The target is a DUF2442 domain-containing protein from the PVC group of bacteria, possibly just one domain of it. Its site consists mainly of strands and adjoining loops, which a nanobody (VHH) meets with CDR3 and part of its framework.

Target sequence: METKGLKIVACKALPNYHIWIRFDDGLEGEVDLNHLVGKGIFEAWNSIDFFNDVQIDPRSDTVAWGDDIDLDAYVPRQKIEAKKKPNC

Starting nanobody: QVQLVESGGGVVQPGRSLRLSCAASGSTFSYKNMGWYRQAPGKQRELVASINIPSGSTNYADSVKGRFTISRDNSKNTMYLQMNSLKPEDTAVYYCYAKVTARDDSGRPVQFFYWGQGTQVTVSS

Backbone model:
């Protein structure tokens, strides 16, 4: 099984618990994370400064917050593709 | 926007030394962290050494502590990895990397991760 374009190479935090991410094949988009806010380990995002400090984890090529919170790349990519498709 | 160019790899006998260089170029000056990863055939990529740019703090994998030293020449945007007492298990492609904060068109900070092309280090016979 081959997974294309799942390396995240850039990211930033956006308002309202959204992030922007870019994949190594050039696909980029916004991901709405509100559905996770306040649930389990994501309670840490109640600190907006913590949420705003999203980083790329070079070991897994995913987005991460601190040591304990990361997202896989596959689901965010599916959401970006489902919501909007790059035209260029 | 940021280009990383490694040099200094090669084939050496066990117990010898090599010094890798990673020259960074481009228009960004908001480096957050730089360092080296390596990947041996059939193995996962592993961190070798890193340096936090604001503080100068260094970090090393246990397997290289006491043998490898990371350093940086701030005036030249060049990072070095001095590798002493090389062992066959150090054989790998060594990649330098840089974590960079830049700004988008709206001025919001964006985190980028850049990789070099890699340089082969072979410790053998």
């Amino acid at each position: 099984m081959e997974t294309k374009g799942l390396k995240i190479v850039a990211c930033k935090a956006l308002p309202n618990y959204h992030i922007w991410i870019r994949f190594d094949d050039g696909l980029e988009g916004e991901v709405d994370l509100n559905h996770l806010v306040g649930k389990g380990i994501f309670e840490a995002w109640n600190s907006i400064d913590f949420f705003n400090d999203v980083q790329i984890d070079p070991r897994s090529d995913t987005v991460a917050w601190g040591d304990d919170i990361d997202l896989d790349a596959y689901v965010p990519r599916q959401k970006i593709e489902a919501k909007k498709k790059p035209n260029c | 926007q940021v280009q990383l160019v490694e040099s200094g790899g090669g084939v050496v006998q066990p117990g010898r030394s090599l010094r890798l260089s990673c020259a960074a170029s481009g228009s960004t000056f908001s480096y957050k962290n730089m360092g080296w990863y390596r990947q041996a055939p059939g193995k996962q990529r592993e961190l070798v050494a890193s340096i936090n740019i604001p503080s100068g703090s260094t970090n090393y994998a246990d397997s290289v502590k006491g043998r490898f030293t990371i350093s940086r020449d701030n005036s030249k945007n060049t990072m070095y990895l001095q590798m002493n007492s090389l062992k066959p298990e150090d054989t790998a492609v060594y990649y330098c990397y840089a974590k960079v904060t830049a700004r988008d068109d709206s001025g919001r900070p964006v985190q980028f991760f850049y990789w070099g092309q890699g340089t082969q280090v072979t410790v053998s016979s």

Residues are numbered sequentially along each chain, not by an antibody scheme. All structures and changes in binding are computed, not measured. Each variant alters the nanobody and is compared with the incumbent, the best design so far, whose changes carry forward. The starting design is the first incumbent.

Problem. Up, down or flat: predicted binding after D104R?

Solution. Sharply down. D104, in CDR3, forms a salt bridge with target K12, whereas the variant cannot be placed reliably on the target. Arginine probably turns an attraction into a repulsion.

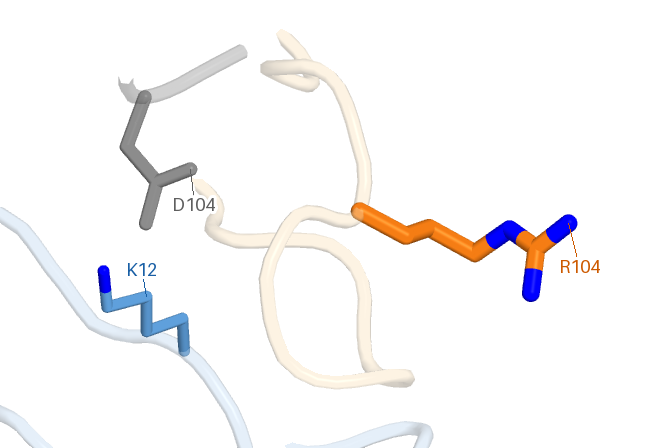
D104R near target K12, with the variant laid onto the earlier pose (old side chain gray, new orange, target blue). Here and below, any dashes link polar atoms that lie close in one sampled model; only those that persist from model to model count as bonds in the text.

Problem. Does F113W improve the modelled fit to the target?

Solution. No, predicted binding worsens greatly. F113, in CDR3, makes a backbone hydrogen bond with target V9 and rests against target I56 and P58. Tryptophan leaves the pose uncertain, perhaps because its double ring is too bulky here.

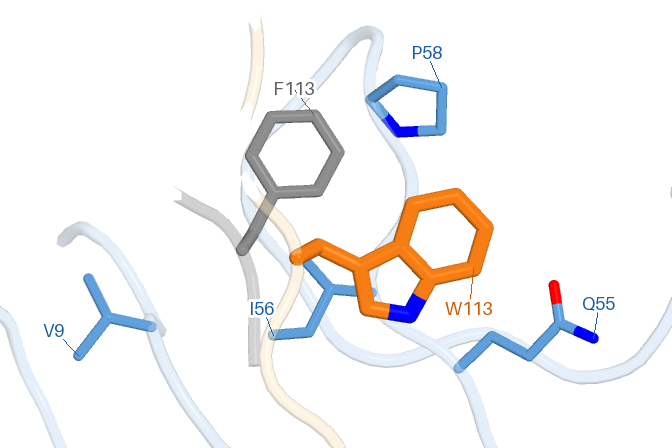
F113W with target V9, Q55, I56 and P58.

Problem. Is P109L expected to enhance or reduce affinity?

Solution. It is expected to reduce it. P109 only grazes target K12, so contacts hardly explain why the pose becomes unreliable. Proline restricts the backbone and may help shape CDR3.

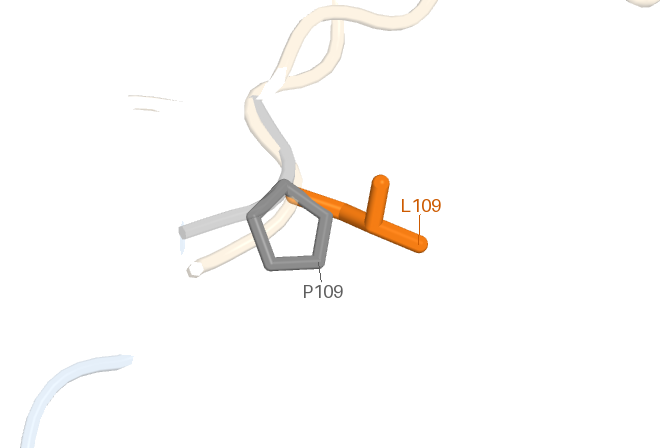
P109L, with no target residue close enough to draw.

Problem. What does K32T/R108N do to predicted affinity?

Solution. It lowers it greatly, and no dependable pose emerges. K32, in CDR1, has no steady target contact, while R108, in CDR3, lies against target L14 and P15. Asparagine may be too short to do likewise, but the two changes cannot be separated.

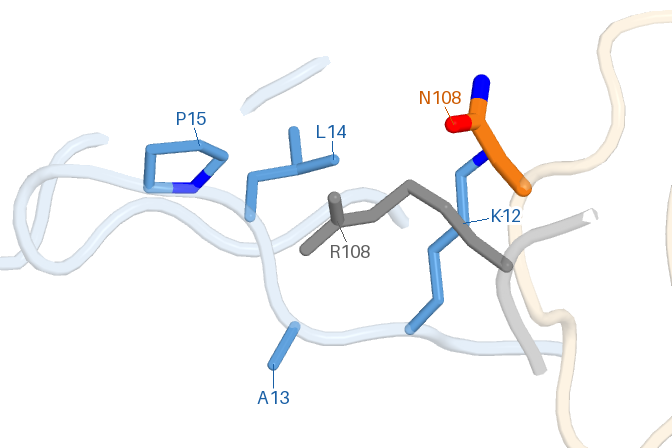
R108N with target K12, A13, L14 and P15.

Problem. Does predicted binding go up, go down or stay flat with F112D?

Solution. It goes far down. The ring of F112, in CDR3, covers target A10. Aspartate puts a charge by that nonpolar residue, a plausible reason the modelled complex becomes doubtful.

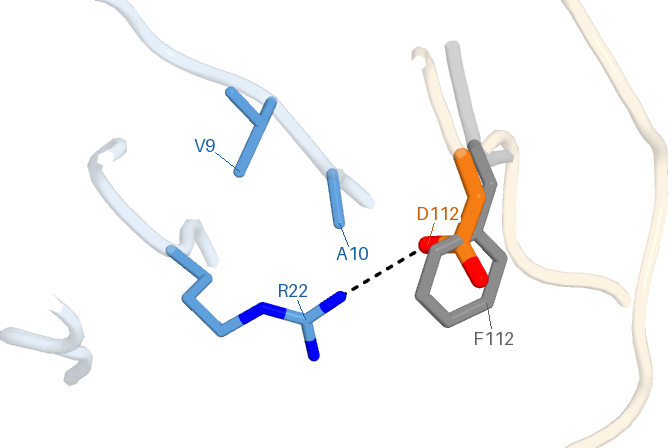
F112D with target V9, A10 and R22.

Problem. Is K32I/R108Y predicted to improve complementarity?

Solution. No, modelled binding is much worse, with no trustworthy pose. Tyrosine's rigid ring may suit target L14 and P15 less than arginine's flexible chain, though isoleucine in CDR1 could also contribute.

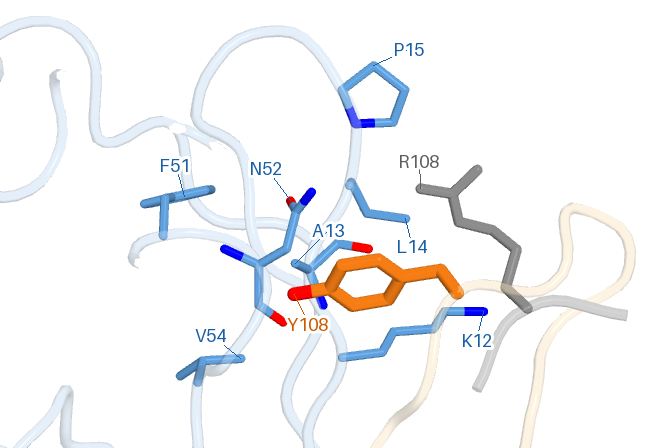
R108Y laid onto the earlier pose, near target K12 to P15, F51, N52 and V54.

Problem. Should P109W be expected to enhance or reduce affinity?

Solution. The expectation is a large reduction, again without a clear pose. Two hydrophobic replacements have now lost at a position that scarcely meets the target, suggesting that proline matters for the loop's shape.

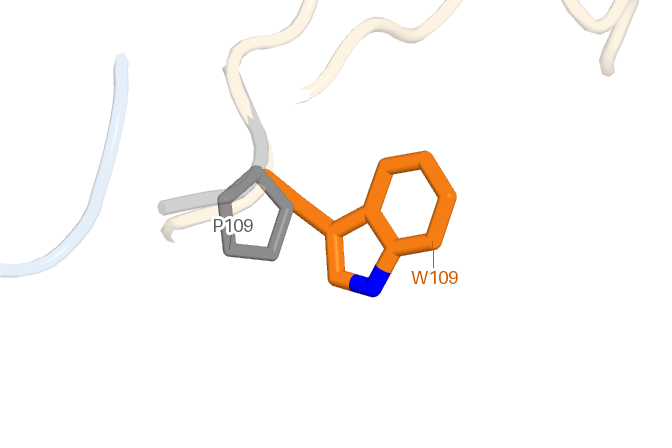
P109W, with no target residue within drawing range.

Problem. Say what R108A/V110G does to computed affinity.

Solution. It lowers it sharply and leaves the placement unresolved. The variant trims away both the arginine beside target L14 and P15 and the CDR3 valine that nestles against target K12 and W20. Either loss could be responsible.

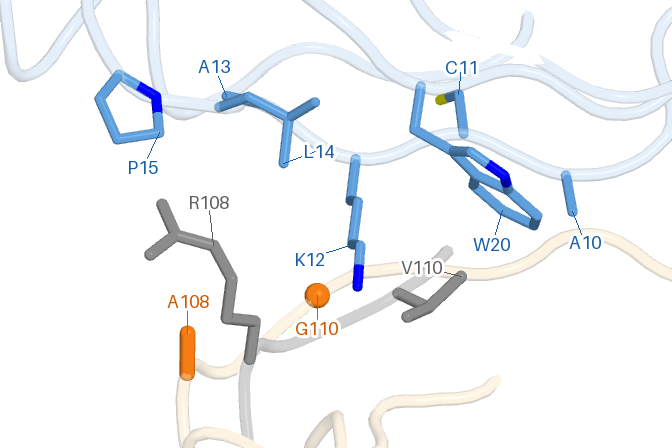
R108A/V110G with target A10 to P15 and W20.

Problem. Up, down or flat: modelled binding after Q111F/F112V?

Solution. Far down, with no credible pose. Q111, in CDR3, shares a backbone hydrogen bond with target C11 and touches C11 and Q55. Phenylalanine removes a polar group there, while valine offers target A10 less surface than F112 does. Neither effect is isolated.

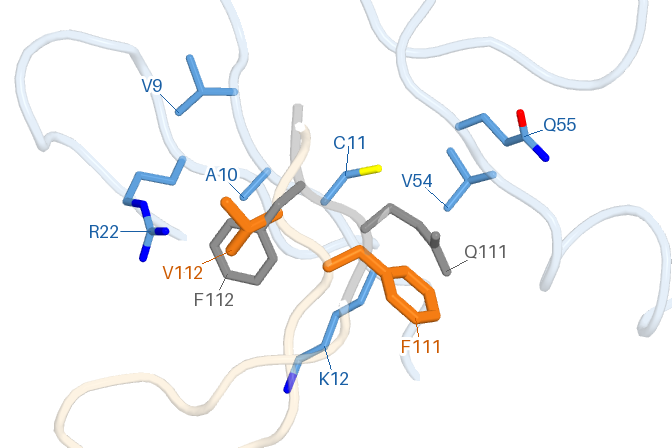
Q111F/F112V with target V9 to K12, R22, V54 and Q55.

Problem. Does V110G improve the predicted fit?

Solution. No, predicted binding worsens greatly, so this change is enough to unsettle the pose even with R108 intact. Glycine has no side chain to set against target K12 and W20, and it probably loosens the loop too.

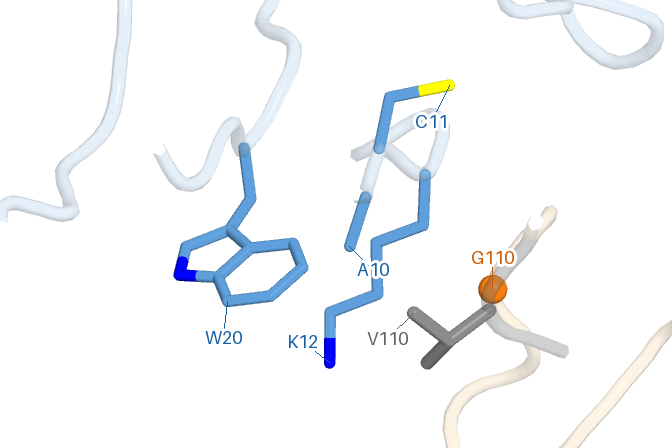
V110G with target A10, C11, K12 and W20.

Problem. Is R108I expected to be affinity-enhancing or affinity-reducing?

Solution. It is expected to be reducing, and the pose is uncertain. With position 108 changed alone, a hydrophobic side chain does not stand in for arginine beside target L14 and P15. Arginine's reach or charge may matter.

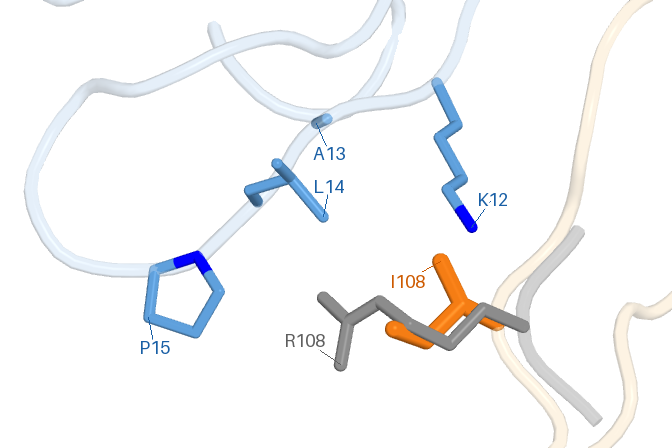
R108I with target K12, A13, L14 and P15.

Problem. What does V110H/F113Y do to modelled affinity?

Solution. It lowers it greatly, with no reliable placement. Histidine brings a larger, polar ring to target K12 and W20, and tyrosine adds a hydroxyl near target I56 and P58. Either could disturb the fit.

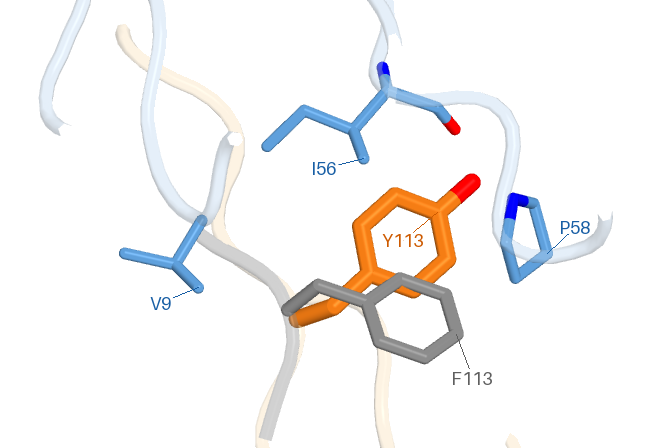
F113Y laid onto the earlier pose, near target V9, I56 and P58.

Problem. Is predicted binding up, down or flat after K99L/Q111R?

Solution. Up, and this variant becomes the incumbent. R111 keeps the backbone bond to target C11 and the contacts with C11 and Q55, and adds a salt bridge to target D53. In CDR3, K99 skims target Q55 and I56, whereas L99 skims only I56. Nanobody Y97 gains contact with target P58, while Y37 loses it and V110 leaves target W20. The salt bridge and a nonpolar neighbour for I56 are both plausible benefits, but neither is tested alone.

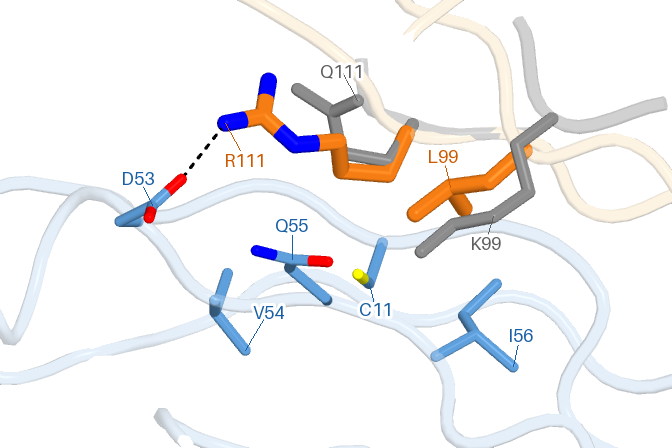
K99L/Q111R with target C11, D53, V54, Q55 and I56.

Problem. Does F112G improve modelled complementarity?

Solution. No, predicted binding is far worse and the pose becomes doubtful. Glycine removes the ring over target A10 without adding a charge. Together with the aspartate result, this suggests that the ring itself is valuable.

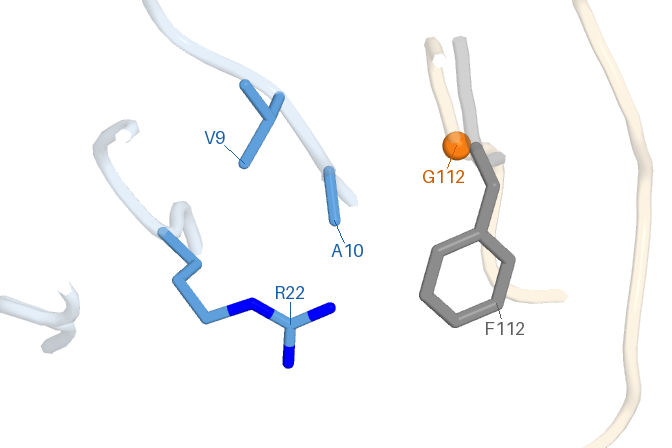
F112G with target V9, A10 and R22.

Problem. Is D104G predicted to enhance or reduce affinity?

Solution. It is predicted to reduce it greatly, leaving no secure pose. Glycine cannot repel target K12 as arginine might, but neither can it form the salt bridge. Loss of that pairing would account for both results.

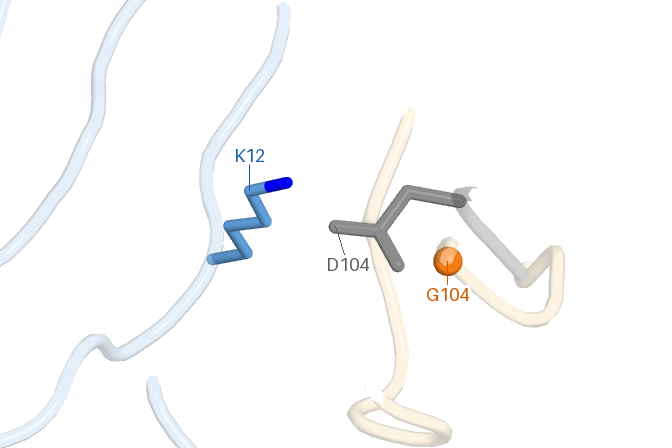
D104G with target K12.

Problem. Say what T28G/P54G does to predicted affinity.

Solution. It raises it, and both glycines join K99L/Q111R in the incumbent. Neither position 28 in CDR1 nor 54 in CDR2 steadily touches the target, before or after, although framework Y37 regains target P58. Direct contacts do not explain the gain, and any benefit from more flexible loops is conjecture.

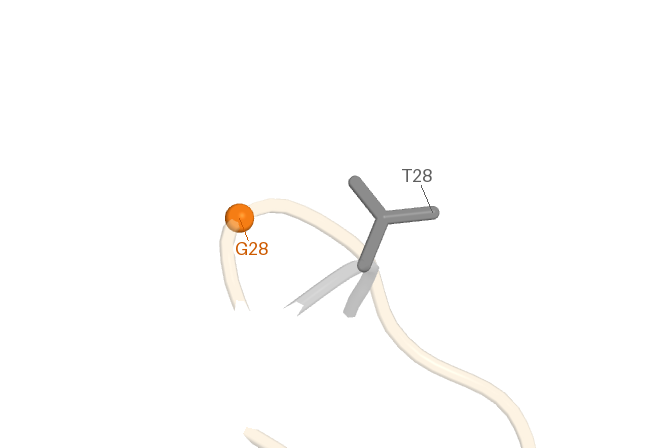
T28G/P54G, shown at position 28, with no target residue near enough to draw.

Problem. Up, down or flat: computed binding after V110T/F113Y?

Solution. Down, despite new hydrogen bonds. T110 keeps target K12 and recovers W20. In the incumbent, F113 touches target K7, V9, I56 and P58. Y113 loses K7, keeps the V9 backbone bond, and adds bonds to target D61 and the P58 backbone.

Framework R45 also gains bonds to the backbone of target P58 and R59. However, Y37 loses its contact and bond with P58, and R111 loses a hydrogen bond to target Q55. The new bonds may not repay these losses and the cost of stripping water from polar groups, though neither change can be blamed alone.

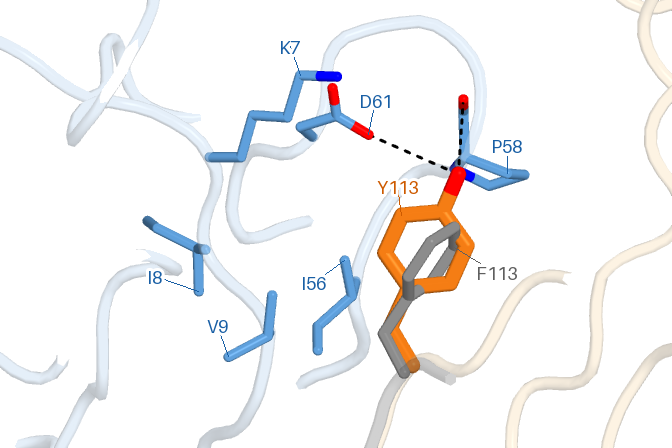
F113Y with target K7, I8, V9, I56, P58 and D61.

Problem. Does F113L improve the predicted fit to the target?

Solution. Yes, predicted binding improves, and the change is kept. L113 retains the backbone bond to target V9 and the contacts with I56 and P58, giving up the packing against K7 and V9. Y37 now touches target R59 and shifts its hydrogen bond from the P58 backbone to that of R59, while R45 gains a bond to the P58 backbone. A smaller nonpolar side chain may let the framework settle better, consistent with the losses in variants carrying tryptophan or tyrosine.

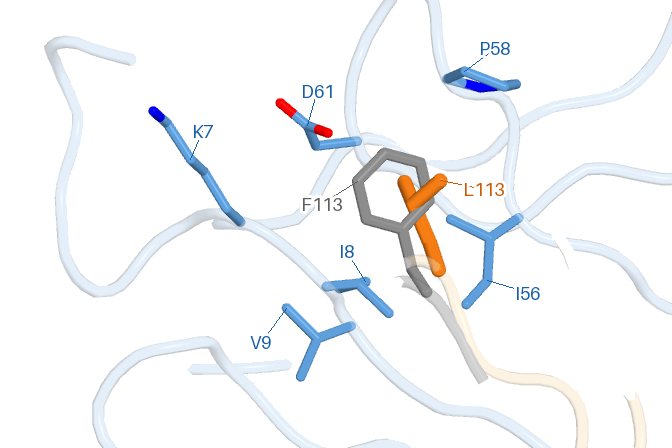
F113L with target K7, I8, V9, I56, P58 and D61.

The best design overall carries T28G/P54G/K99L/Q111R/F113L. It is predicted to bind far better than the start, with a confidently modelled interface.

Final nanobody: QVQLVESGGGVVQPGRSLRLSCAASGSGFSYKNMGWYRQAPGKQRELVASINIGSGSTNYADSVKGRFTISRDNSKNTMYLQMNSLKPEDTAVYYCYALVTARDDSGRPVRFLYWGQGTQVTVSS

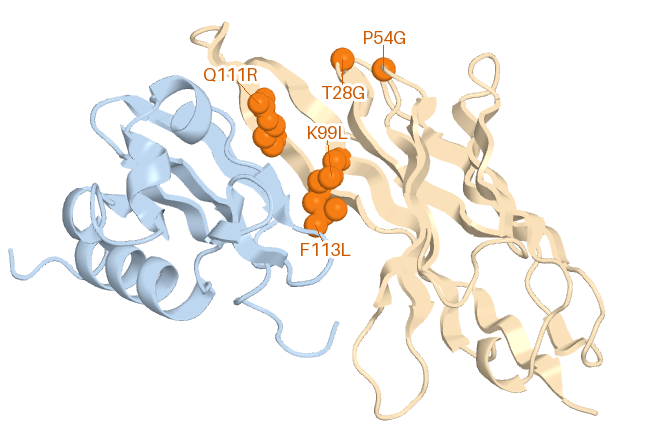
The final complex, with the target pale blue, the nanobody pale orange and the changed side chains as orange spheres.

The predictions favor a CDR3 that runs along the target's strand, with backbone bonds from binder position 111 to target C11 and from 113 to V9. They favor aspartate at 104 for target K12 and, from a paired change, arginine at 111 for target D53. Nonpolar side chains carry the rest of this stretch: V110 against target K12 and W20, F112 over A10, and leucines at 99 and 113 against I56 and P58. Binder Y37, R45, Y97 and W115 gather around target P58, with R45 and W115 also bonding to D61, though none of these is varied.

The predictions also favor keeping R108 and P109, even though neither features in the final interface, and they favor the glycine pair at 28 and 54 for reasons that remain unclear. They argue against losing the acid at 104, stripping the side chains from 110 or 112, putting an acid at 112, or enlarging 113.